A tyrosine stands out from a helix of a bacterial DUF892 family protein, with leucine and small polar residues to one side and a row of glutamates to the other. This surface is the target for an antibody Fv, whose residues are numbered sequentially along each chain. All structures and outcomes here are computed, with binding judged from predicted interfaces rather than measured.

Target: MNDTRSQLNSLLAYWLEHNVEHGAEFREWADKIAVEHADIAEQLRKAADKMAEADGHLNRAQQLLK

Starting Fv: VH: EVKLLESGGGLVKPGGSLKLSCTASGITDTNLGMSWVRQIPEKRLEWVASILANGNLQYPDSVAGRFTISRDNVRNILYLQMSSLRSEDTALYYCARGYALKYWGQGTLVTVSS VL: DIVMTQAAFSNPVTLGTSASISCRSTKSIVFPFGIIELYWYLQKPGQSPQLLIYQLSNRASGVPNRFSSSGSGTDFTLRISRVEAEDVGVYYCAQNLNFRRTFGGGTKLEIK

Predicted structure:
Amino acid sequence: MNDTRSQLNSLLAYWLEHNVEHGAEFREWADKIAVEHADIAEQLRKAADKMAEADGHLNRAQQLLK
Amino acid sequence: EVKLLESGGGLVKPGGSLKLSCTASGITDTNLGMSWVRQIPEKRLEWVASILANGNLQYPDSVAGRFTISRDNVRNILYLQMSSLRSEDTALYYCARGYALKYWGQGTLVTVSS
Amino acid sequence: DIVMTQAAFSNPVTLGTSASISCRSTKSIVFPFGIIELYWYLQKPGQSPQLLIYQLSNRASGVPNRFSSSGSGTDFTLRISRVEAEDVGVYYCAQNLNFRRTFGGGTKLEIK
Repeated sequence: MNDTRSQLNSLLAYWLEHNVEHGAEFREWADKIAVEHADIAEQLRKAADKMAEADGHLNRAQQLLK
Repeated sequence: EVKLLESGGGLVKPGGSLKLSCTASGITDTNLGMSWVRQIPEKRLEWVASILANGNLQYPDSVAGRFTISRDNVRNILYLQMSSLRSEDTALYYCARGYALKYWGQGTLVTVSS
Repeated sequence: DIVMTQAAFSNPVTLGTSASISCRSTKSIVFPFGIIELYWYLQKPGQSPQLLIYQLSNRASGVPNRFSSSGSGTDFTLRISRVEAEDVGVYYCAQNLNFRRTFGGGTKLEIK
């Protein structure tokens, strides 16, 4: 029970750090491909936006753990 | 290309204060984790502060209460406010970016001496 | 905090042969889902540290496949096959369990 909460708190911190890095990578590659393939760039930016929304929920979950 | 440049190092007396800056260029997202790591010449590296992507701050016991990390996400500047400096804080101070510390600056030298 | 221990020097190696650098932690650095929070950095003379390996065995971008890393929860080894002159420097292991990063003392790679 305490082990489960401790593990989840550590996982949420880990996931948040890595998800922010993935979102940044999606935006970076969107910029690189934008002139050649604006449609691909748009999808990468939307994916980064959805990742930021997911991170909002992970952040809230971590706050609820205490 | 990501580039990090530290500044603000110098000579300071024990008990004094100093504020280091790290400017970042070539980045597209300002929310990634950032850290300060110091190196005493010809000795081991020592982590001294992190600001995580979620805004949480982390410090080792050796500097807790004396050092404060902060950042300006608009201008892409990372800071380290150091106070109550001791001779053992003499080191080359690097800023570094990313969870794995993929990007490092060149360092700024802080010398704490009478 | 977790102490990372390395010998200060490797045995000198001949160019083109293999080198191994050992690192030991005082506690397990295993994170959930089998993630091992072990990192290797190289500091070449006069340069900043550079990331070689993250999370035990993943090579950073641009690092040649002649660098590899393995180990268990407390005992780790960096292997360099076909050592080149530009591999000279100090190799640091590190852990980052729970964001409380600690570094080993560094191992200097020497060429015969």

In the starting model, the light chain gathers around target L11 and Y14, while the heavy chain covers target E17 through A24. Each variant is built from and compared with the reference, the best design so far.

The first variant, heavy-chain L32Y, replaces a CDR-H1 leucine that rests against target V20 and E21. The substitution is predicted to be harmless but no improvement, and is not kept. Tyrosine only grazes those residues, and heavy-chain Y99 loses its backbone hydrogen bond to E21. A new salt bridge from heavy-chain R97 to E21 may compensate.

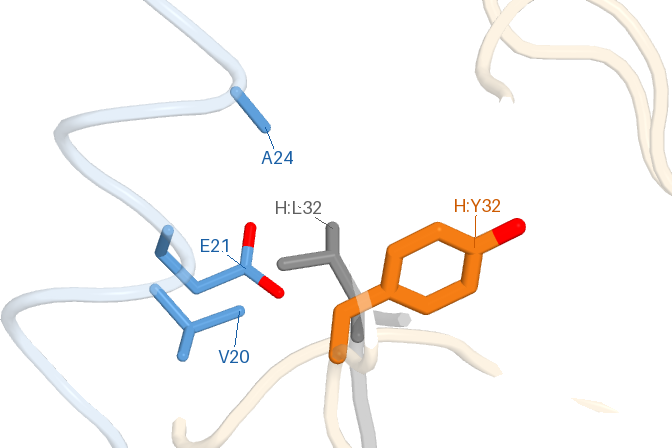
Heavy-chain L32Y beside target V20, E21 and A24, with the old side chain gray, the new one orange and target residues blue. These views use one predicted model apiece and draw its polar contacts as dashes; the discussion ignores those that don't recur across predictions.

Heavy-chain Y99R/light-chain F99H alters both CDR3 loops. The tyrosine lies against target H18 and E21, and the phenylalanine against target A13 and E17. The pair is predicted to be harmful. No reliable binding mode emerges, so neither new side chain can be assigned contacts or blame.

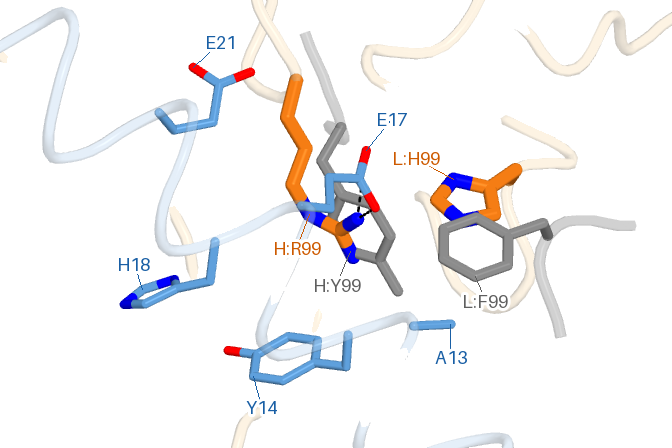
Heavy-chain Y99R/light-chain F99H with target A13, Y14, E17, H18 and E21.

Heavy-chain D29Y changes a CDR-H1 aspartate that touches target A24. It is predicted to be helpful and becomes the reference. Tyrosine keeps that contact and reaches target R27, lying against it and forming a hydrogen bond. The longer reach probably helps, as may the removal of a negative charge near an acidic surface.

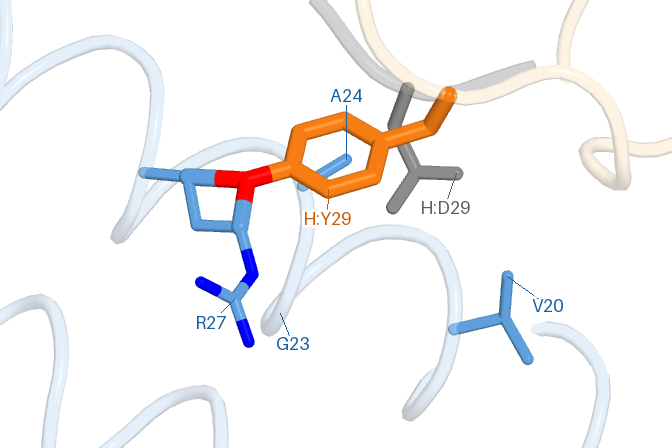
Heavy-chain D29Y with target V20, G23, A24 and R27.

In CDR-H2, heavy-chain L52V shortens a side chain that leans on target E17. The prediction is that this is very harmful. Valine hardly reaches E17, and light-chain F99 loses a contact with target Y14 that it makes in the reference. New contacts elsewhere, with target L16, E17 and V20, do not make up the difference. Leucine's length and shape seem to matter for seating the loop beside the glutamate.

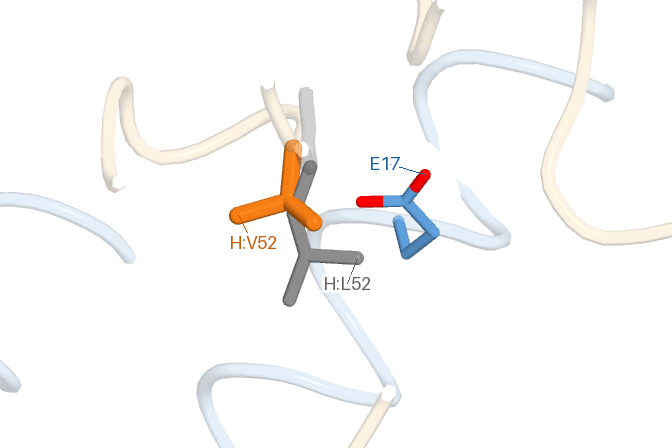
Heavy-chain L52V with target E17.

Heavy-chain Y103S/light-chain F99N replaces a CDR-H3 tyrosine with no stable target contact and the phenylalanine touching target A13, Y14 and E17. Together they are predicted to be harmless, leaving the reference unchanged. Neither new residue holds a steady contact, and heavy-chain Y29 and Y99 also lose interactions. Meanwhile, heavy-chain V2 meets target E28, A53 meets target L16, and R97 forms a salt bridge with target E21. These gains may offset the missing ring.

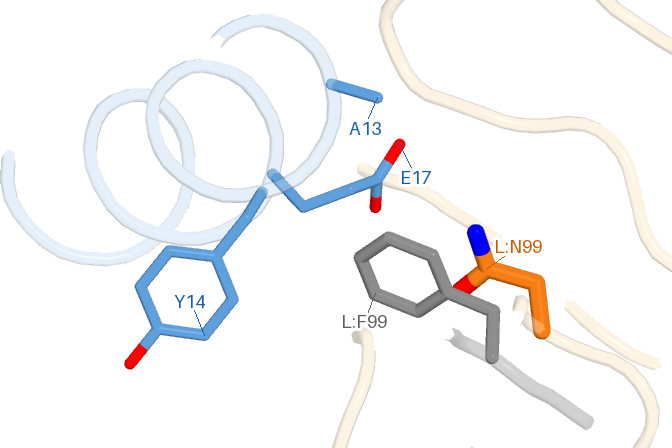
Light-chain F99N with target A13, Y14 and E17.

Heavy-chain Y99R now appears alone, replacing the ring beside target H18 and E21. It is predicted to be very harmful. Arginine preserves the backbone hydrogen bond to E21, but its side chain lies against target Y14 instead, and light-chain F99 loses touch with Y14. Although a positive charge might seem to suit the nearby glutamates, it apparently cannot replace the ring's fit.

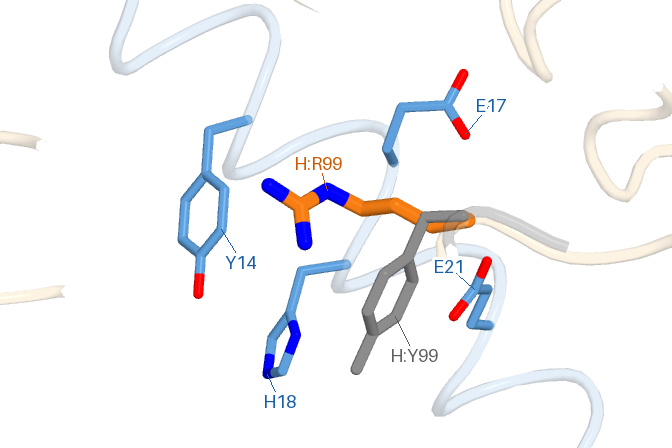
Heavy-chain Y99R with target Y14, E17, H18 and E21.

The next variant is heavy-chain Y29E/light-chain E37W. The tyrosine engages target A24 and R27, while the CDR-L1 glutamate just brushes target Y14. This combination is predicted to be very harmful, and the complex cannot be modelled with confidence. Loss of the tyrosine or crowding by tryptophan could be responsible, but the two cannot be separated.

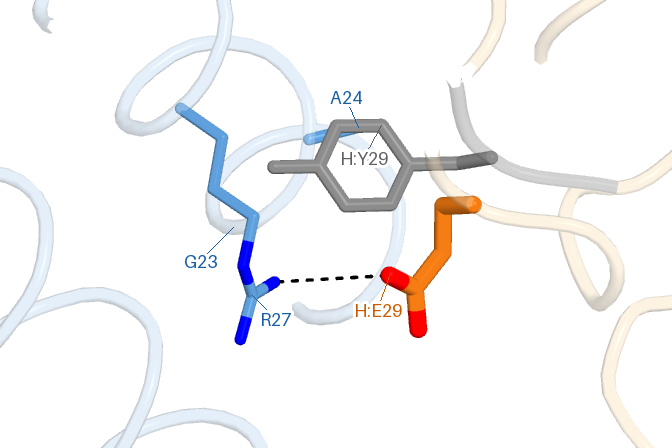
Heavy-chain Y29E with target G23, A24 and R27.

Heavy-chain Y99K/light-chain N98D exchanges the ring at target H18 and E21, along with a CDR-L3 asparagine at the fringe of target S10. The predicted effect is very harmful. Aspartate stays as peripheral as asparagine, while lysine behaves like arginine, keeping the backbone bond to E21 but shifting to target Y14. The resemblance points toward the lost ring, though the aspartate may contribute.

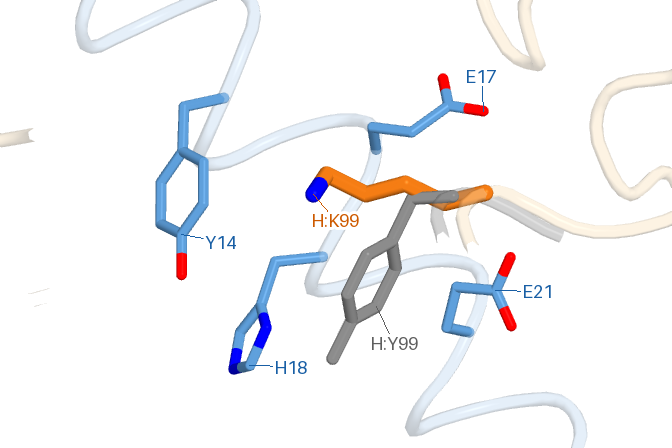
Heavy-chain Y99K with target Y14, E17, H18 and E21.

Heavy-chain L52D/Y99M replaces the leucine on target E17 and the tyrosine on target H18 and E21. This variant is predicted to be very harmful, and it yields no trustworthy arrangement of the complex. Aspartate would put like charges side by side, and methionine lacks a flat aromatic face, so either could be at fault.

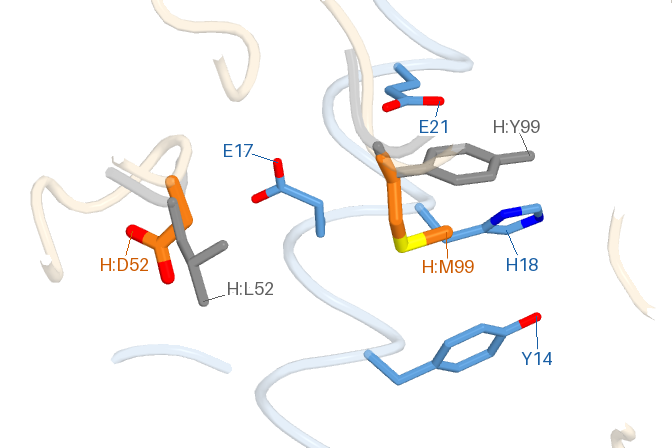
Heavy-chain L52D/Y99M with target Y14, E17, H18 and E21.

Heavy-chain L52H/light-chain F99L changes two residues that meet at target E17, the phenylalanine also touching target A13 and Y14. The pair is predicted to be very harmful. Histidine still contacts E17, but the new leucine retains only A13. Heavy-chain Y99 shifts from target E21 toward Y14 and E17, and light-chain F31 and P32 let go of target L11. This rearrangement seems to outweigh a new hydrogen bond from heavy-chain N54 to target N59.

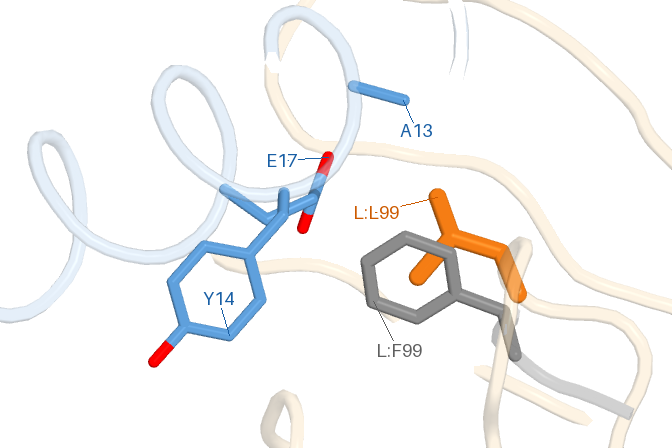
Light-chain F99L with target A13, Y14 and E17.

In CDR-L1, light-chain P32F/F33Y replaces neighbors that both rest on target L11. The variant is predicted to be helpful, and both substitutions enter the reference. F32 spans target Q7 and L11, while Y33 touches L11 only lightly. Broader coverage of this end of the helix is a plausible reason, although neither substitution is tested alone.

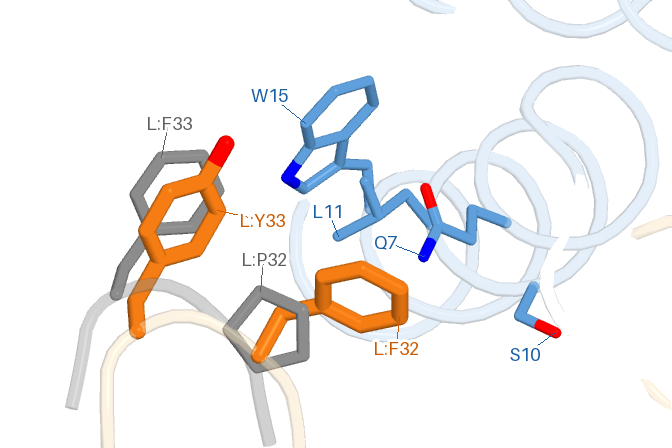
Light-chain P32F/F33Y with target Q7, S10, L11 and W15.

Heavy-chain N31D adds charge to a CDR-H1 position that only skims target V20. It is predicted to be harmless, with no gain, and is set aside. Aspartate makes the same slight contact, suggesting that this position is exposed enough to accept a charge.

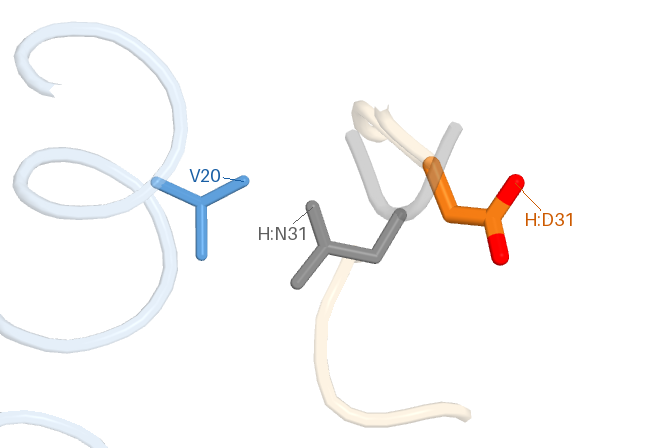
Heavy-chain N31D with target V20.

Heavy-chain Y99F/light-chain F32N removes a hydroxyl and a ring. In the current reference, the tyrosine lies against target H18 and E21 and also hydrogen-bonds to H18, while the phenylalanine covers target Q7 and L11. The outcome is predicted to be harmful. Heavy-chain F99 keeps the packing and the backbone bond to E21 but loses the bond to H18, and light-chain N32 no longer reaches Q7. Either loss could explain the decline.

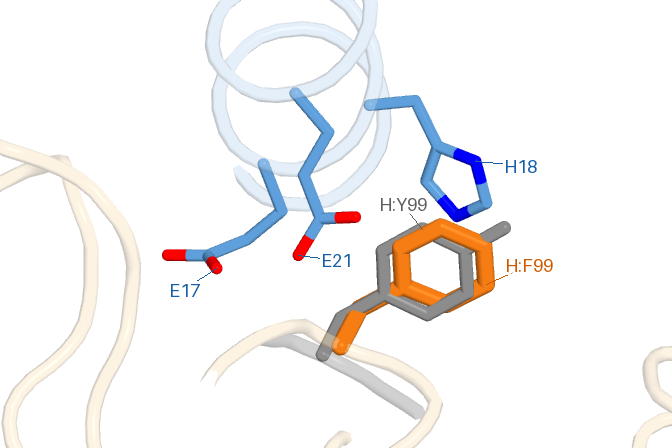
Heavy-chain Y99F with target E17, H18 and E21.

Heavy-chain N54G removes a CDR-H2 side chain that hydrogen-bonds to target Q62. The substitution is predicted to be harmless, and the reference stands. Glycine makes only glancing contacts with target L16, E17, N59 and Q63. The lost bond is probably worth little, as is common at the edge of an interface, where water competes.

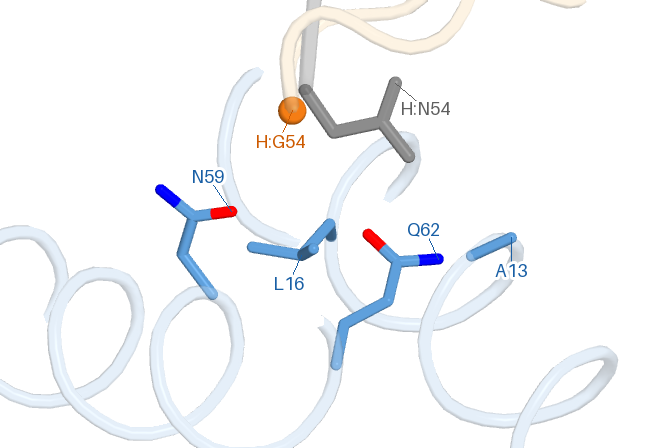
Heavy-chain N54G with target A13, L16, N59 and Q62.

Light-chain Y33D replaces the ring that lightly touches target L11. It is predicted to be very harmful. Aspartate also grazes L11, while heavy-chain Y99 gains contact with target E17 and heavy-chain Y103 bonds to target E28. These contacts do not explain the decline. A charge beside the hydrophobic leucine may be costly, or the ring may support the loop's shape.

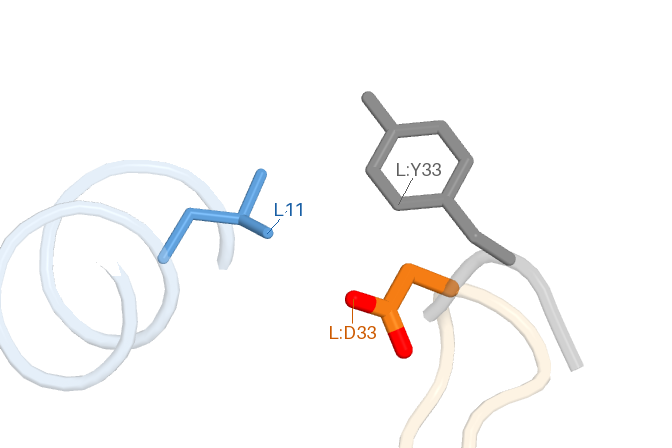
Light-chain Y33D with target L11.

Heavy-chain N31P/L32I alters the asparagine skimming target V20 and the leucine against target V20 and E21. The pair is predicted to be helpful and is carried forward as the reference. The new residues make much the same contacts as the old, and heavy-chain Y29 loses target A24, so the contacts offer no explanation. Proline and the beta-branched isoleucine may stiffen CDR-H1 in a suitable shape.

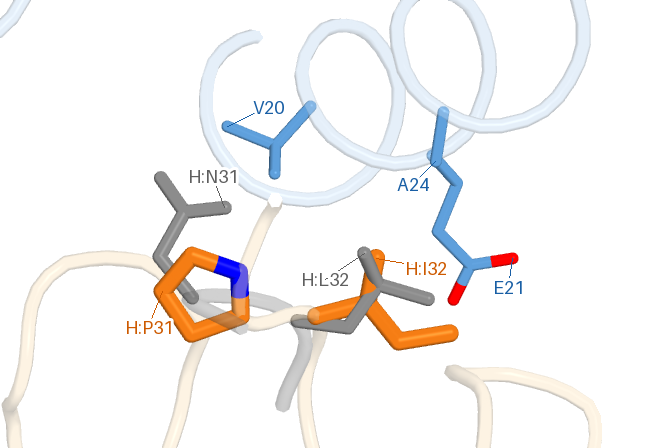
Heavy-chain N31P/L32I with target V20, E21 and A24.

Heavy-chain A53S adds a hydroxyl to a CDR-H2 residue that nestles against target E17 and V20 and bonds to E17 through its backbone. The change is predicted to be harmless but no better, so alanine stays. Serine adds a side-chain hydrogen bond to E17, while the backbone of heavy-chain G33 loses its own. One bond appears simply to replace another.

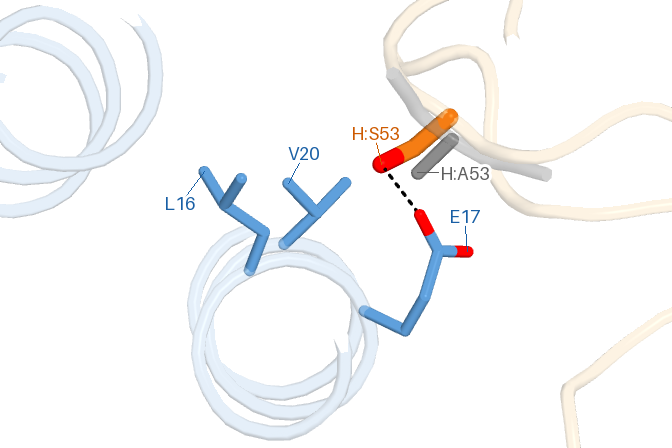
Heavy-chain A53S with target L16, E17 and V20.

Heavy-chain L52Y/light-chain F31Y replaces the leucine on target E17 and a CDR-L1 phenylalanine spanning target S10, L11 and Y14. This variant is predicted to be harmful. Heavy-chain Y52 still contacts E17, and light-chain Y31 adds hydrogen bonds to the side chain and backbone of S10. However, heavy-chain Y99 slips from target E21 toward Y14 and E17, light-chain Y33 loses L11, and light-chain F99 loses E17. The disturbed packing probably costs more than the new bonds return, though either substitution could cause it.

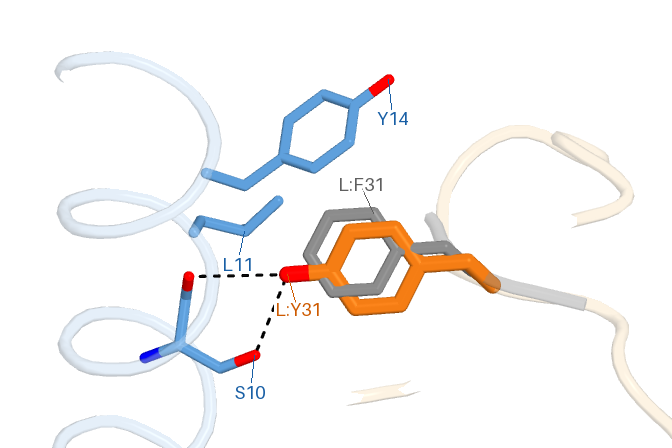
Light-chain F31Y with target S10, L11 and Y14.

The best design overall carries heavy-chain D29Y/N31P/L32I and light-chain P32F/F33Y. Its interface is modelled with confidence, and it is predicted to bind far better than the starting Fv.

Final Fv: VH: EVKLLESGGGLVKPGGSLKLSCTASGITYTPIGMSWVRQIPEKRLEWVASILANGNLQYPDSVAGRFTISRDNVRNILYLQMSSLRSEDTALYYCARGYALKYWGQGTLVTVSS VL: DIVMTQAAFSNPVTLGTSASISCRSTKSIVFFYGIIELYWYLQKPGQSPQLLIYQLSNRASGVPNRFSSSGSGTDFTLRISRVEAEDVGVYYCAQNLNFRRTFGGGTKLEIK

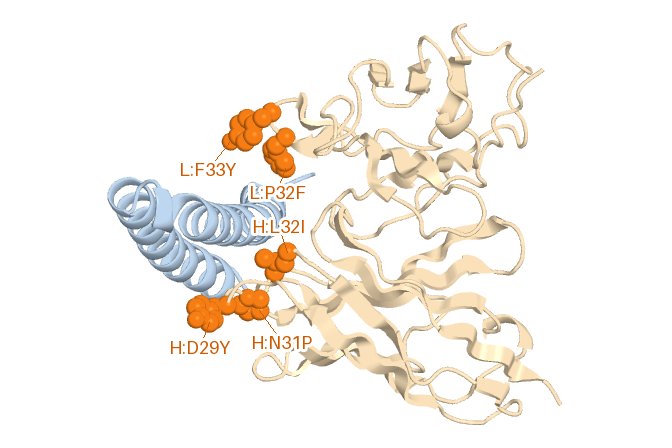
The whole final complex, with the target pale blue, the binder pale orange and side chains that differ from the start shown as orange spheres.

Against this target, the predictions favor aromatic cover at one end of the helix and a close, uncharged fit around its glutamates. Light-chain F31, F32 and Y33 surround target L11, with F32 extending to Q7. Target Y14 is held by light-chain F31, I35 and F99 and by a hydrogen bond from Q55, although F99 can be lost when other contacts form. Target E17 takes hydrogen bonds from the backbone of heavy-chain G33 and A53, with leucine preferred beside it at heavy-chain 52. Heavy-chain 99 favors tyrosine against target H18 and E21, and heavy-chain P31 with I32 suits the surface at target V20. Tyrosine is favored over aspartate at heavy-chain 29, though its contacts are not a steady feature of the final model.

The predictions argue against shortening heavy-chain L52, trading heavy-chain Y99 for a flexible positive side chain, or placing aspartate at light-chain 33. Heavy-chain 31 and 54 are more forgiving, and an extra hydrogen bond offers little predicted benefit when it displaces an existing bond or comes with disturbed packing.